# Mutating a minibinder against S-adenosylmethionine decarboxylase

The target is the S-adenosylmethionine decarboxylase proenzyme from Thermoplasmata.

Target sequence: MVLEYANKEAKAGVGAVGRHLLVEMKGCSNLNDQEIIREMLKEAVEACNATLIGVEVHKFNPHGVSGMAIIGESHLSIHTWPEFGYAAVDIFTCGSRVDPYDALPVFKKVLKPREISVIEIRRGLLEDLENNISCERK

Starting binder sequence: GKFSESQRMALDTFLAHMLFEMSERQGVDFSSFNFDDFDLDTPEGFAEMLDKLEEFLREQGMSDEDVDSNMDFMREIFAEVAAN

Co-folded model of the target and the binder:
Amino acid sequence: MVLEYANKEAKAGVGAVGRHLLVEMKGCSNLNDQEIIREMLKEAVEACNATLIGVEVHKFNPHGVSGMAIIGESHLSIHTWPEFGYAAVDIFTCGSRVDPYDALPVFKKVLKPREISVIEIRRGLLEDLENNISCERK
Amino acid sequence: GKFSESQRMALDTFLAHMLFEMSERQGVDFSSFNFDDFDLDTPEGFAEMLDKLEEFLREQGMSDEDVDSNMDFMREIFAEVAAN
């Protein structure tokens, strides 16, 4: 289950400091291969022009893969159900030049989905500073 | 100290997916595991939760191999998120 964050307030012209893409991919291939998923996550990080801090991939018995790539205050993750041809992809970026949409072509190329749905949630609307929480930088 | 908002987002999303996958793929029923017993906003509390989760998975009858594999993965993610 993935939490969906809705915009709490519609204000014209106010930028957001964090972006979270919730991506549903259906009719996929290559969902049960750990090494394909690991390499895909690395390639997706490169496509965003980001520096990979770490990538971990786990295969469930008898099938299904979970993986996560960490890039500072940002992350990319995937959870797969090969038996349904389904993948749930999360792309979270915060306060950086990293555009989360730059990662999608890599997922599409590797997983070859028949259908993709994207919901974008924006974080840190700047109209009220005490309510804006910037991602921490190390 | 406490996790940043981005760390909490990463851990919350990751944990929710892992629980769902273990429930669906490995038959775990989490209704008797109380996440409210832990301060999940801190690395220490999250680590305590992972320790108790490991015990719980063994009690649910998950094989030692699957418990070790799942917990190694979750701890690796936790460590990387907590360090950044």
């Amino acid at each position: 289950m993935v939490l969906e964050y809705a915009n709490k307030e519609a204000k014209a012209g106010v930028g957001a400091v964090g972006r979270h893409l919730l991506v549903e991919m259906k009719g996929c291939s290559n969902l049960n291969d750990q090494e394909i998923i690991r390499e895909m996550l690395k390639e997706a990080v490169e496509a965003c022009n980001a520096t990979l801090i770490g990538v971990e991939v786990h295969k469930f018995n008898p099938h299904g893969v979970s993986g996560m790539a960490i890039i500072g205050e940002s992350h990319l993750s995937i959870h797969t159900w090969p038996e349904f041809g389904y993948a749930a992809v999360d792309i979270f970026t915060c306060g950086s030049r990293v555009d989360p949409y730059d990662a999608l072509p890599v997922f599409k190329k590797v997983l070859k989905p028949r259908e993709i749905s994207v919901i974008e949630i924006r974080r840190g609307l700047l109209e009220d500073l005490e309510n804006n929480i910037s991602c921490e930088r190390k | 100290g406490k996790f940043s908002e981005s760390q909490r987002m990463a851990l919350d999303t990751f944990l929710a997916h892992m629980l769902f996958e273990m429930s669906e793929r490995q038959g775990v029923d989490f209704s008797s595991f109380n996440f409210d017993d832990f301060d999940l906003d801190t690395p220490e509390g999250f680590a305590e939760m992972l320790d108790k989760l490991e015990e719980f998975l063994r009690e649910q009858g998950m094989s030692d191999e699957d418990v070790d594999s799942n917990m190694d993965f979750m701890r690796e993610i936790f460590a990387e998120v907590a360090a950044n």

All structures and outcomes here are computed predictions, and none comes from an experiment.

## 1. F20→P and E21→D

Is the binder with F20→P and E21→D a weaker or stronger partner for the target?

Result: Neither, by prediction, so the starting design remains the parent sequence.

In binder helix 1, proline gives up phenylalanine's packing against target W81. The shorter D21 keeps hydrogen bonds to target S66 and H79 but packs only against F60. The binder shifts and its R25 loses a salt bridge, so the contacts do not explain the even outcome.

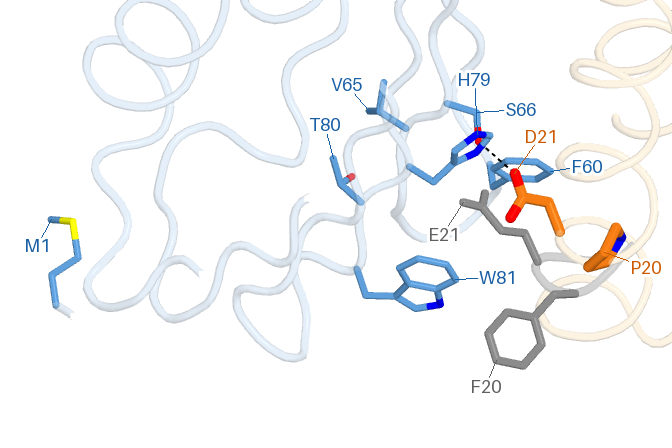
F20→P and E21→D, with old side chains gray, new ones orange, and target residues including F60, H79 and W81 blue. Throughout, dashed lines are the polar contacts of just the one model drawn; some don't hold up in repeat predictions, and the text doesn't count them.

## 2. H17→Y and R25→S

How does the mutant with H17→Y and R25→S fare against the target?

Result: It is predicted to fare worse than the parent sequence, which stays.

In the parent's helix 1, H17 hydrogen-bonds to target D90, while R25 pairs with target E83 and hydrogen-bonds to H63 and T80. Serine is probably too short to replace arginine, but the mutant cannot be placed reliably, leaving its contacts unknown.

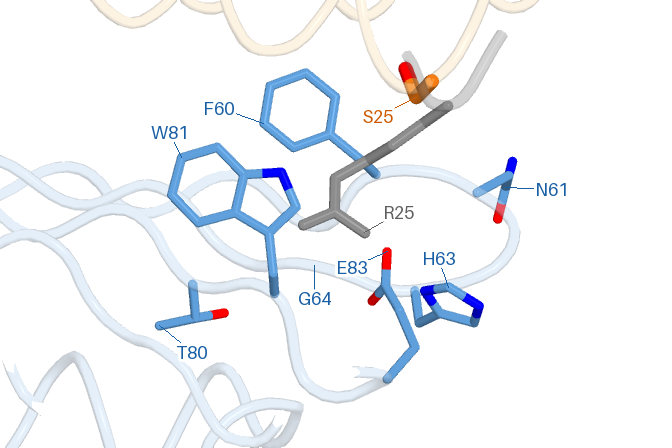
R25→S beside target F60, H63, W81 and E83.

## 3. F20→E and E76→K

Do F20→E and E76→K improve binding?

Result: Yes, a predicted improvement. This mutant becomes the parent sequence.

In binder helix 3, E76 sits close to another negative side chain, target E56. Lysine keeps the packing there and plausibly relieves the repulsion. On helix 1, E20 only grazes target W81, where phenylalanine rested. Neither mutation is tested alone, so the credit cannot be assigned.

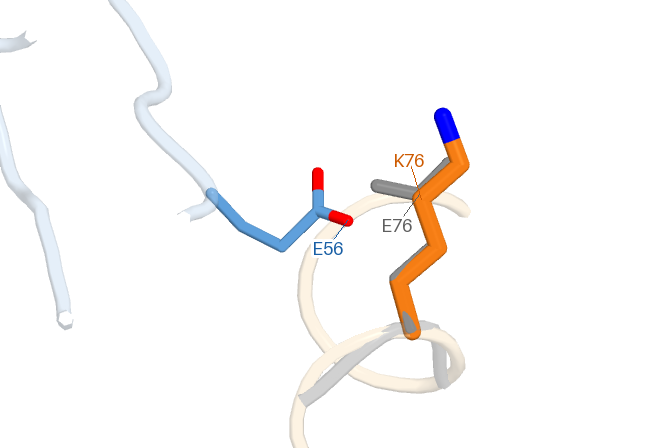
E76→K beside target E56.

## 4. E80→L

Is E80→L an upgrade over the parent sequence?

Result: Yes, it is a computed upgrade, and it is carried forward.

Binder E80, a turn further along helix 3, also holds a negative charge near target E56. Leucine removes that charge and settles against target G54 and I70. A nonpolar side chain probably suits this spot because it covers the hydrophobic I70 without repelling the nearby acid.

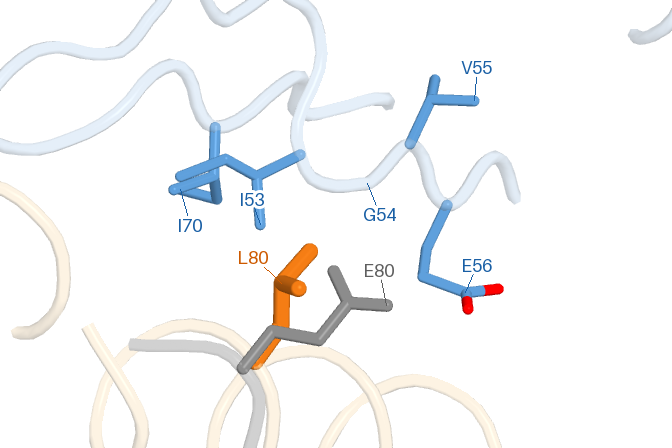
E80→L with target G54, E56 and I70.

## 5. F14→Y and L80→F

Are F14→Y and L80→F a help, a hindrance or neither?

Result: A large hindrance to predicted binding. Both are dropped.

Binder F14, in helix 1, rests on target M68. Tyrosine also reaches target S77 and H79 and hydrogen-bonds to the G67 backbone. Binder F80 keeps target I70 but trades G54 for E56. The added contacts do not explain the loss, though burying a hydroxyl or fitting a larger ring may be costly.

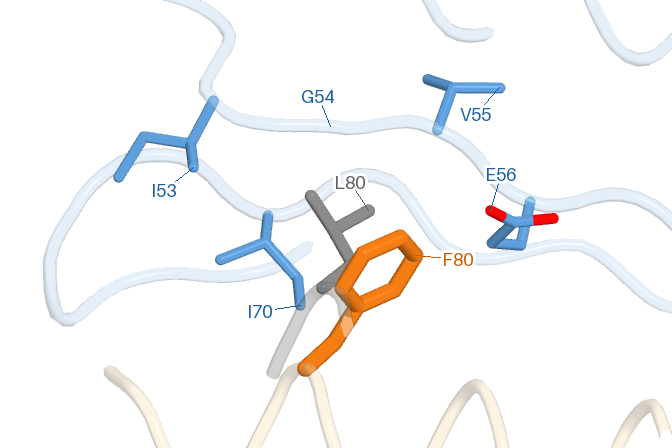
L80→F with target G54, E56 and I70.

## 6. A10→I

Does A10→I give tighter, looser or the same binding?

Result: About the same, as modelled. The parent sequence keeps alanine.

Binder A10, in helix 1, lies against target H75. Isoleucine only brushes target M68, I70, S74 and H75, so its extra hydrophobic bulk apparently finds no snug fit.

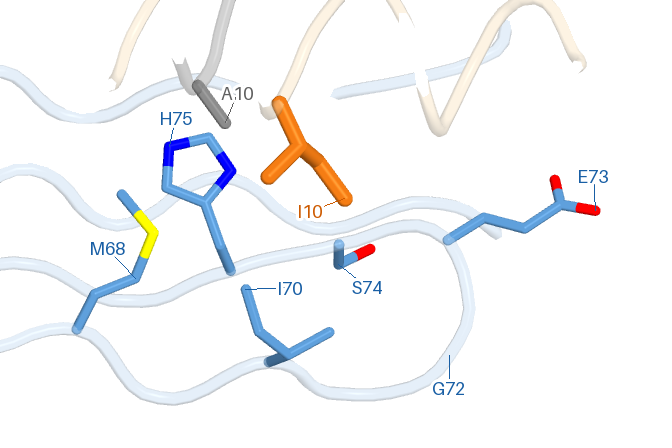
A10→I among target M68, I70, S74 and H75.

## 7. A10→Y and L80→W

Do A10→Y and L80→W make a weaker or stronger partner?

Result: Much weaker, the prediction suggests. The parent sequence is unchanged.

Binder Y10 meets target M68 instead of H75, while binder F14 loses its hold on M68. W80 retains target I70 but not G54. The larger rings may crowd the interface, and a new salt bridge from binder K76 to target E56 does not compensate.

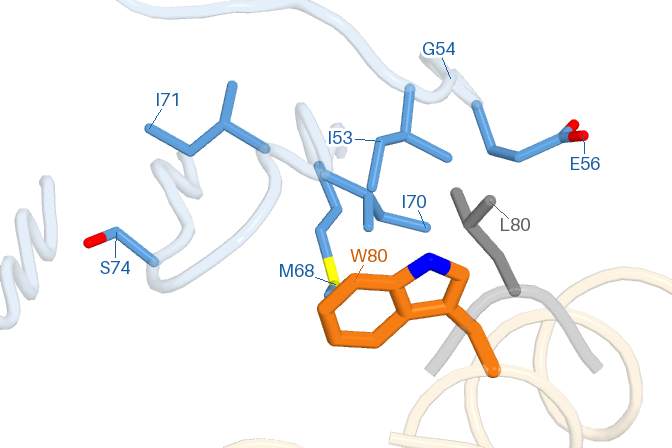
L80→W near target G54, E56, M68 and I70.

## 8. S4→K and H17→S

How does the mutant with S4→K and H17→S compare with the parent sequence?

Result: It fares about equally in the prediction and is not kept.

In the binder's opening loop, S4 hardly reaches target E73, whereas lysine forms a salt bridge with it. Binder S17 keeps histidine's contact with target H79 and adds a hydrogen bond. Such polar pairings may gain little over contact with water.

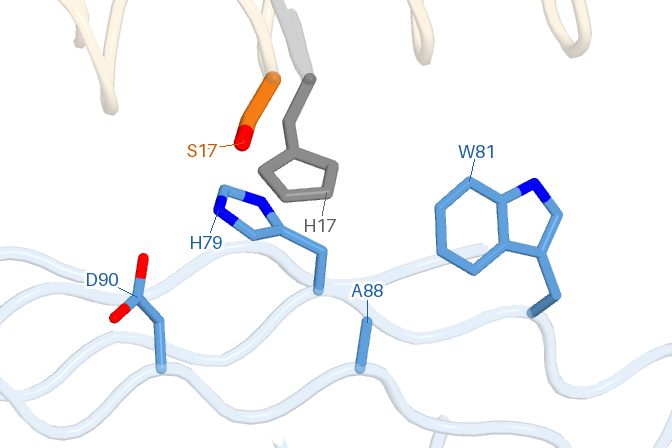
H17→S with target H79, W81, A88 and D90.

## 9. E21→D and D66→N

Do E21→D and D66→N represent an improvement?

Result: No, predicted binding is neither better nor worse. The parent sequence stands.

Binder D21 exchanges packing against target W81 for hydrogen bonds to S66 and H79. On helix 3, N66 loses aspartate's hydrogen bond to target N61. As in mutant 1, the binder shifts and R25 loses its salt bridge to target E83. Gains and losses may cancel.

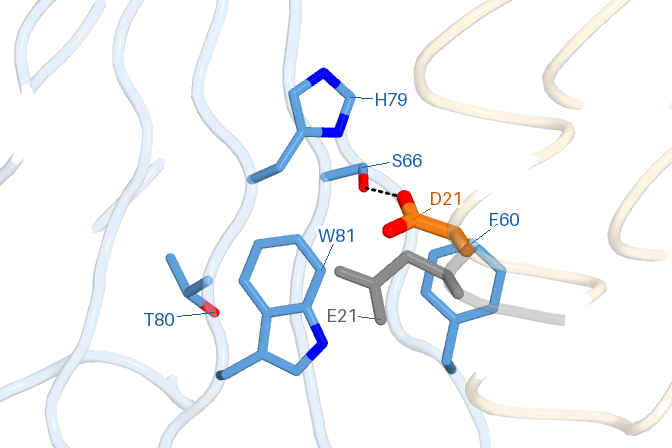
E21→D facing target F60, S66, H79 and W81.

## 10. H17→W and R25→N

Is the combination of H17→W and R25→N an upgrade?

Result: No, it is a predicted downgrade and is set aside.

Binder W17 extends beyond target H79 to W81 and A88 and hydrogen-bonds to D90. N25, however, merely skims target W81, giving up arginine's links to F60, H63, T80 and E83, and the binder shifts. Losing that network is a plausible cause, although position 17 changes too, as in mutant 2.

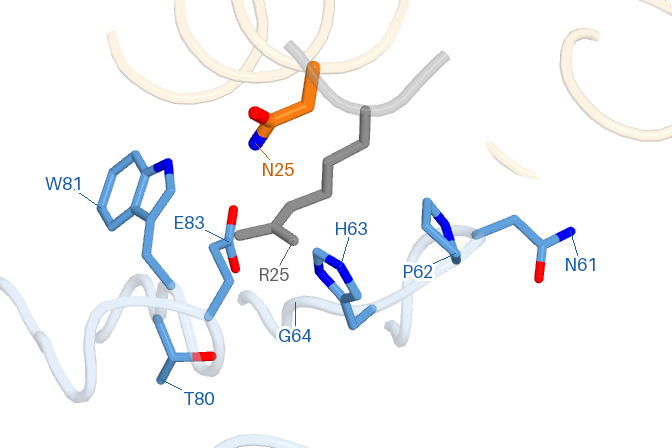
R25→N near target H63, T80, W81 and E83.

## 11. S6→Y and D66→E

Do S6→Y and D66→E help or hinder binding?

Result: Neither, really, as computed. The parent sequence is retained.

Early in binder helix 1, S6 touches target E73. Tyrosine adds target S74 and F92, with a hydrogen bond to the S74 backbone. Binder E66 loses the hydrogen bond to target N61, and binder A10 leaves target H75, perhaps offsetting those additions.

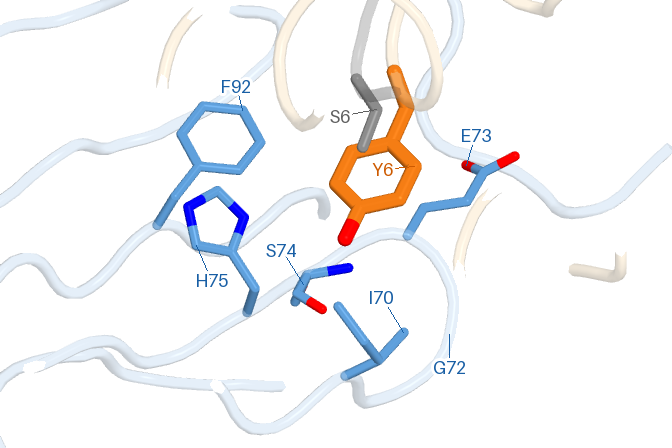
S6→Y beside target E73, S74 and F92.

## 12. M9→S and N70→Y

Is binding tighter, looser or the same with M9→S and N70→Y?

Result: Much the same, by prediction. Neither is carried forward.

On binder helix 1, S9 contacts target F92, whereas methionine lay against R123. On helix 3, Y70 keeps target F60 but loses asparagine's hydrogen bond to H58. Binder S69 now bonds to that histidine, which may cover the loss.

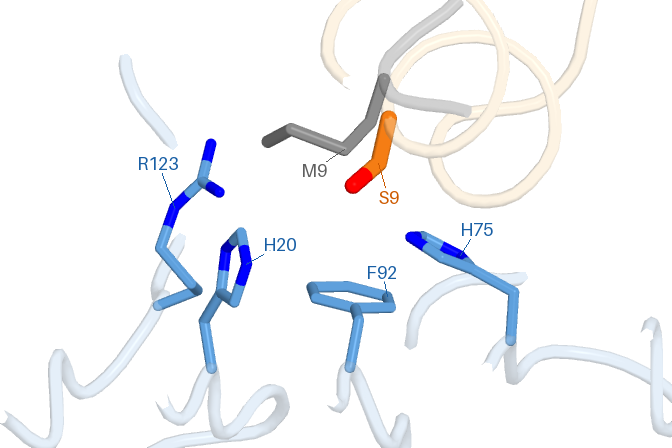
M9→S with target H75, F92 and R123.

## 13. F14→L and E21→G

Is the mutant with F14→L and E21→G a weaker or stronger partner?

Result: Far stronger, according to the prediction. It becomes the parent sequence.

Binder L14 preserves the contact with target M68 using a smaller side chain. G21 gives up glutamate's packing against target F60 and W81. The binder shifts, and its T13 now rests on target M68 and H75, hydrogen-bonding to the latter. Less bulk may let helix 1 seat better, though neither mutation can be credited alone.

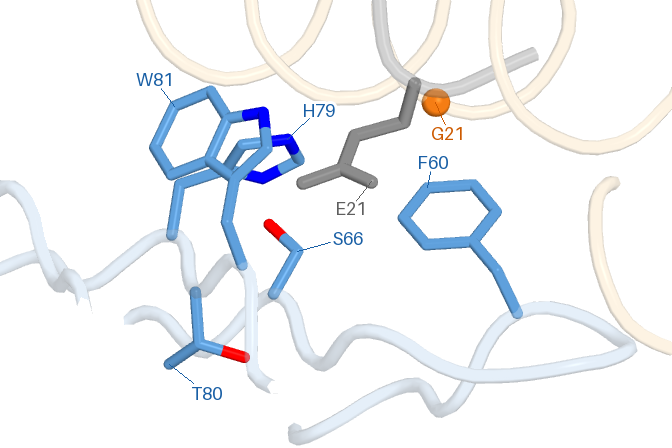
E21→G facing target F60, H79 and W81.

## 14. S6→V and R25→M

How does the binder fare with S6→V and R25→M?

Result: Worse, as modelled, so the parent sequence stays.

Binder V6 leans on target S74, replacing serine's faint contacts with E73 and C135. M25 lies against target F60 and W81 but lacks arginine's salt bridge to E83 and hydrogen bond to H63. Packing alone seems insufficient here, although valine may share the blame.

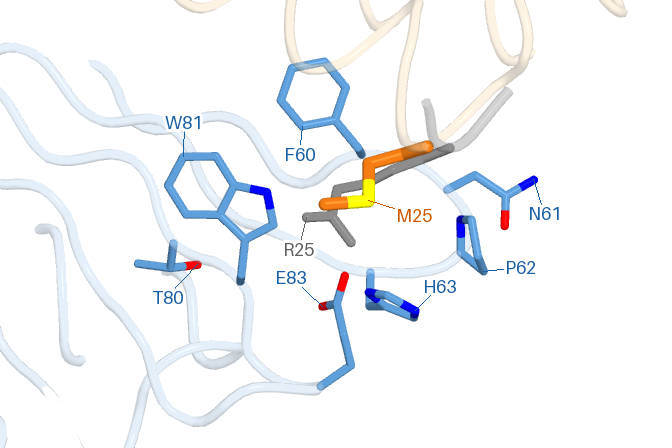
R25→M among target F60, H63, W81 and E83.

## 15. Q26→N and I77→Y

Do Q26→N and I77→Y improve on the parent sequence?

Result: No, they bring a large predicted regression and are discarded.

In binder helix 1, the shorter N26 loses glutamine's hydrogen bond to the backbone of target N61. In helix 3, Y77 keeps isoleucine's partners, target E56 and M68, and adds I70. Binder H17 and E20 also lose hydrogen bonds, suggesting that the pair disturbs the seating of helix 1.

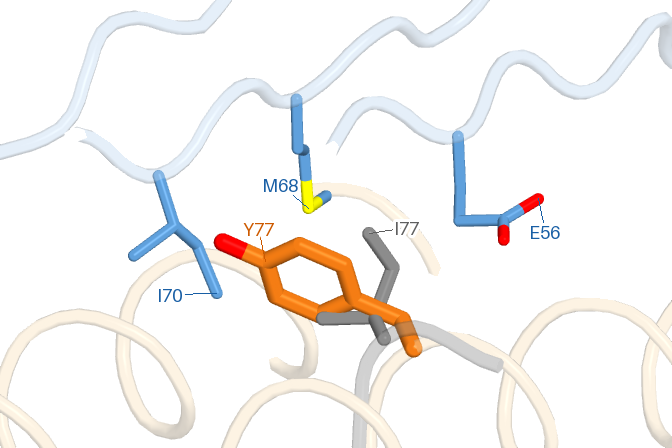
I77→Y against target E56, M68 and I70.

## 16. E5→W and M9→Q

Is the mutant with E5→W and M9→Q an upgrade?

Result: No, it is predicted to be a sideways move. The parent sequence stands.

In binder helix 1, W5 replaces glutamate's salt bridge to target R123 with packing. Q9 keeps methionine's contact with target F92 and adds a hydrogen bond to R123. The two ways of engaging this arginine seem comparable.

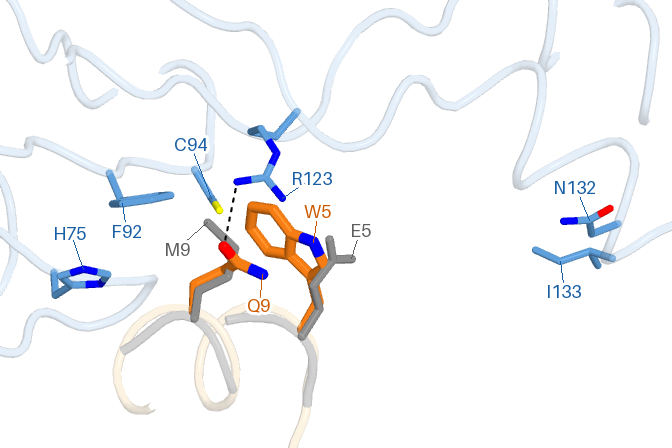
E5→W and M9→Q near target F92 and R123.

## The best design

Mutant 13 is the best overall, with predicted binding far better than the start. It carries F14→L, F20→E, E21→G, E76→K and E80→L.

Final sequence: GKFSESQRMALDTLLAHMLEGMSERQGVDFSSFNFDDFDLDTPEGFAEMLDKLEEFLREQGMSDEDVDSNMDFMRKIFALVAAN

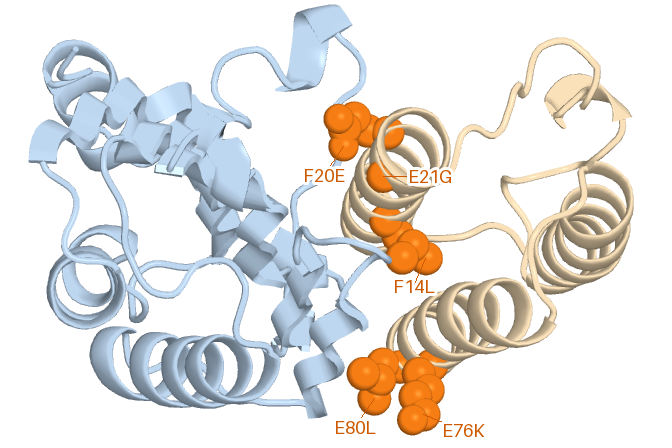
The whole final complex, with the target pale blue, the binder pale orange and side chains that differ from the start as orange spheres.

## What this target wants from a binder

The predictions favor medium-sized nonpolar side chains over target M68 and I70, supplied by binder L14, I77 and L80. Near target E56, they favor removing negative charge, most clearly at binder position 80 and possibly at 76. Binder F73 covers the adjoining strand at target E56 to H58, though no mutant tests it.

Along binder helix 1, they favor leucine at 14 together with glycine at 21, an arrangement in which T13 hydrogen-bonds to target H75, H17 to target S66, and E20 to target H79 and W81. They also favor keeping the long, positive R25 within reach of target H63 and E83. Binder positions 4, 5, 9, 66 and 70 appear more tolerant.

The predictions argue against replacing R25 or placing aromatic rings at binder positions 77 and 80, with the caution that each such mutation comes paired with another. Extra contacts alone are a poor guide to predicted binding.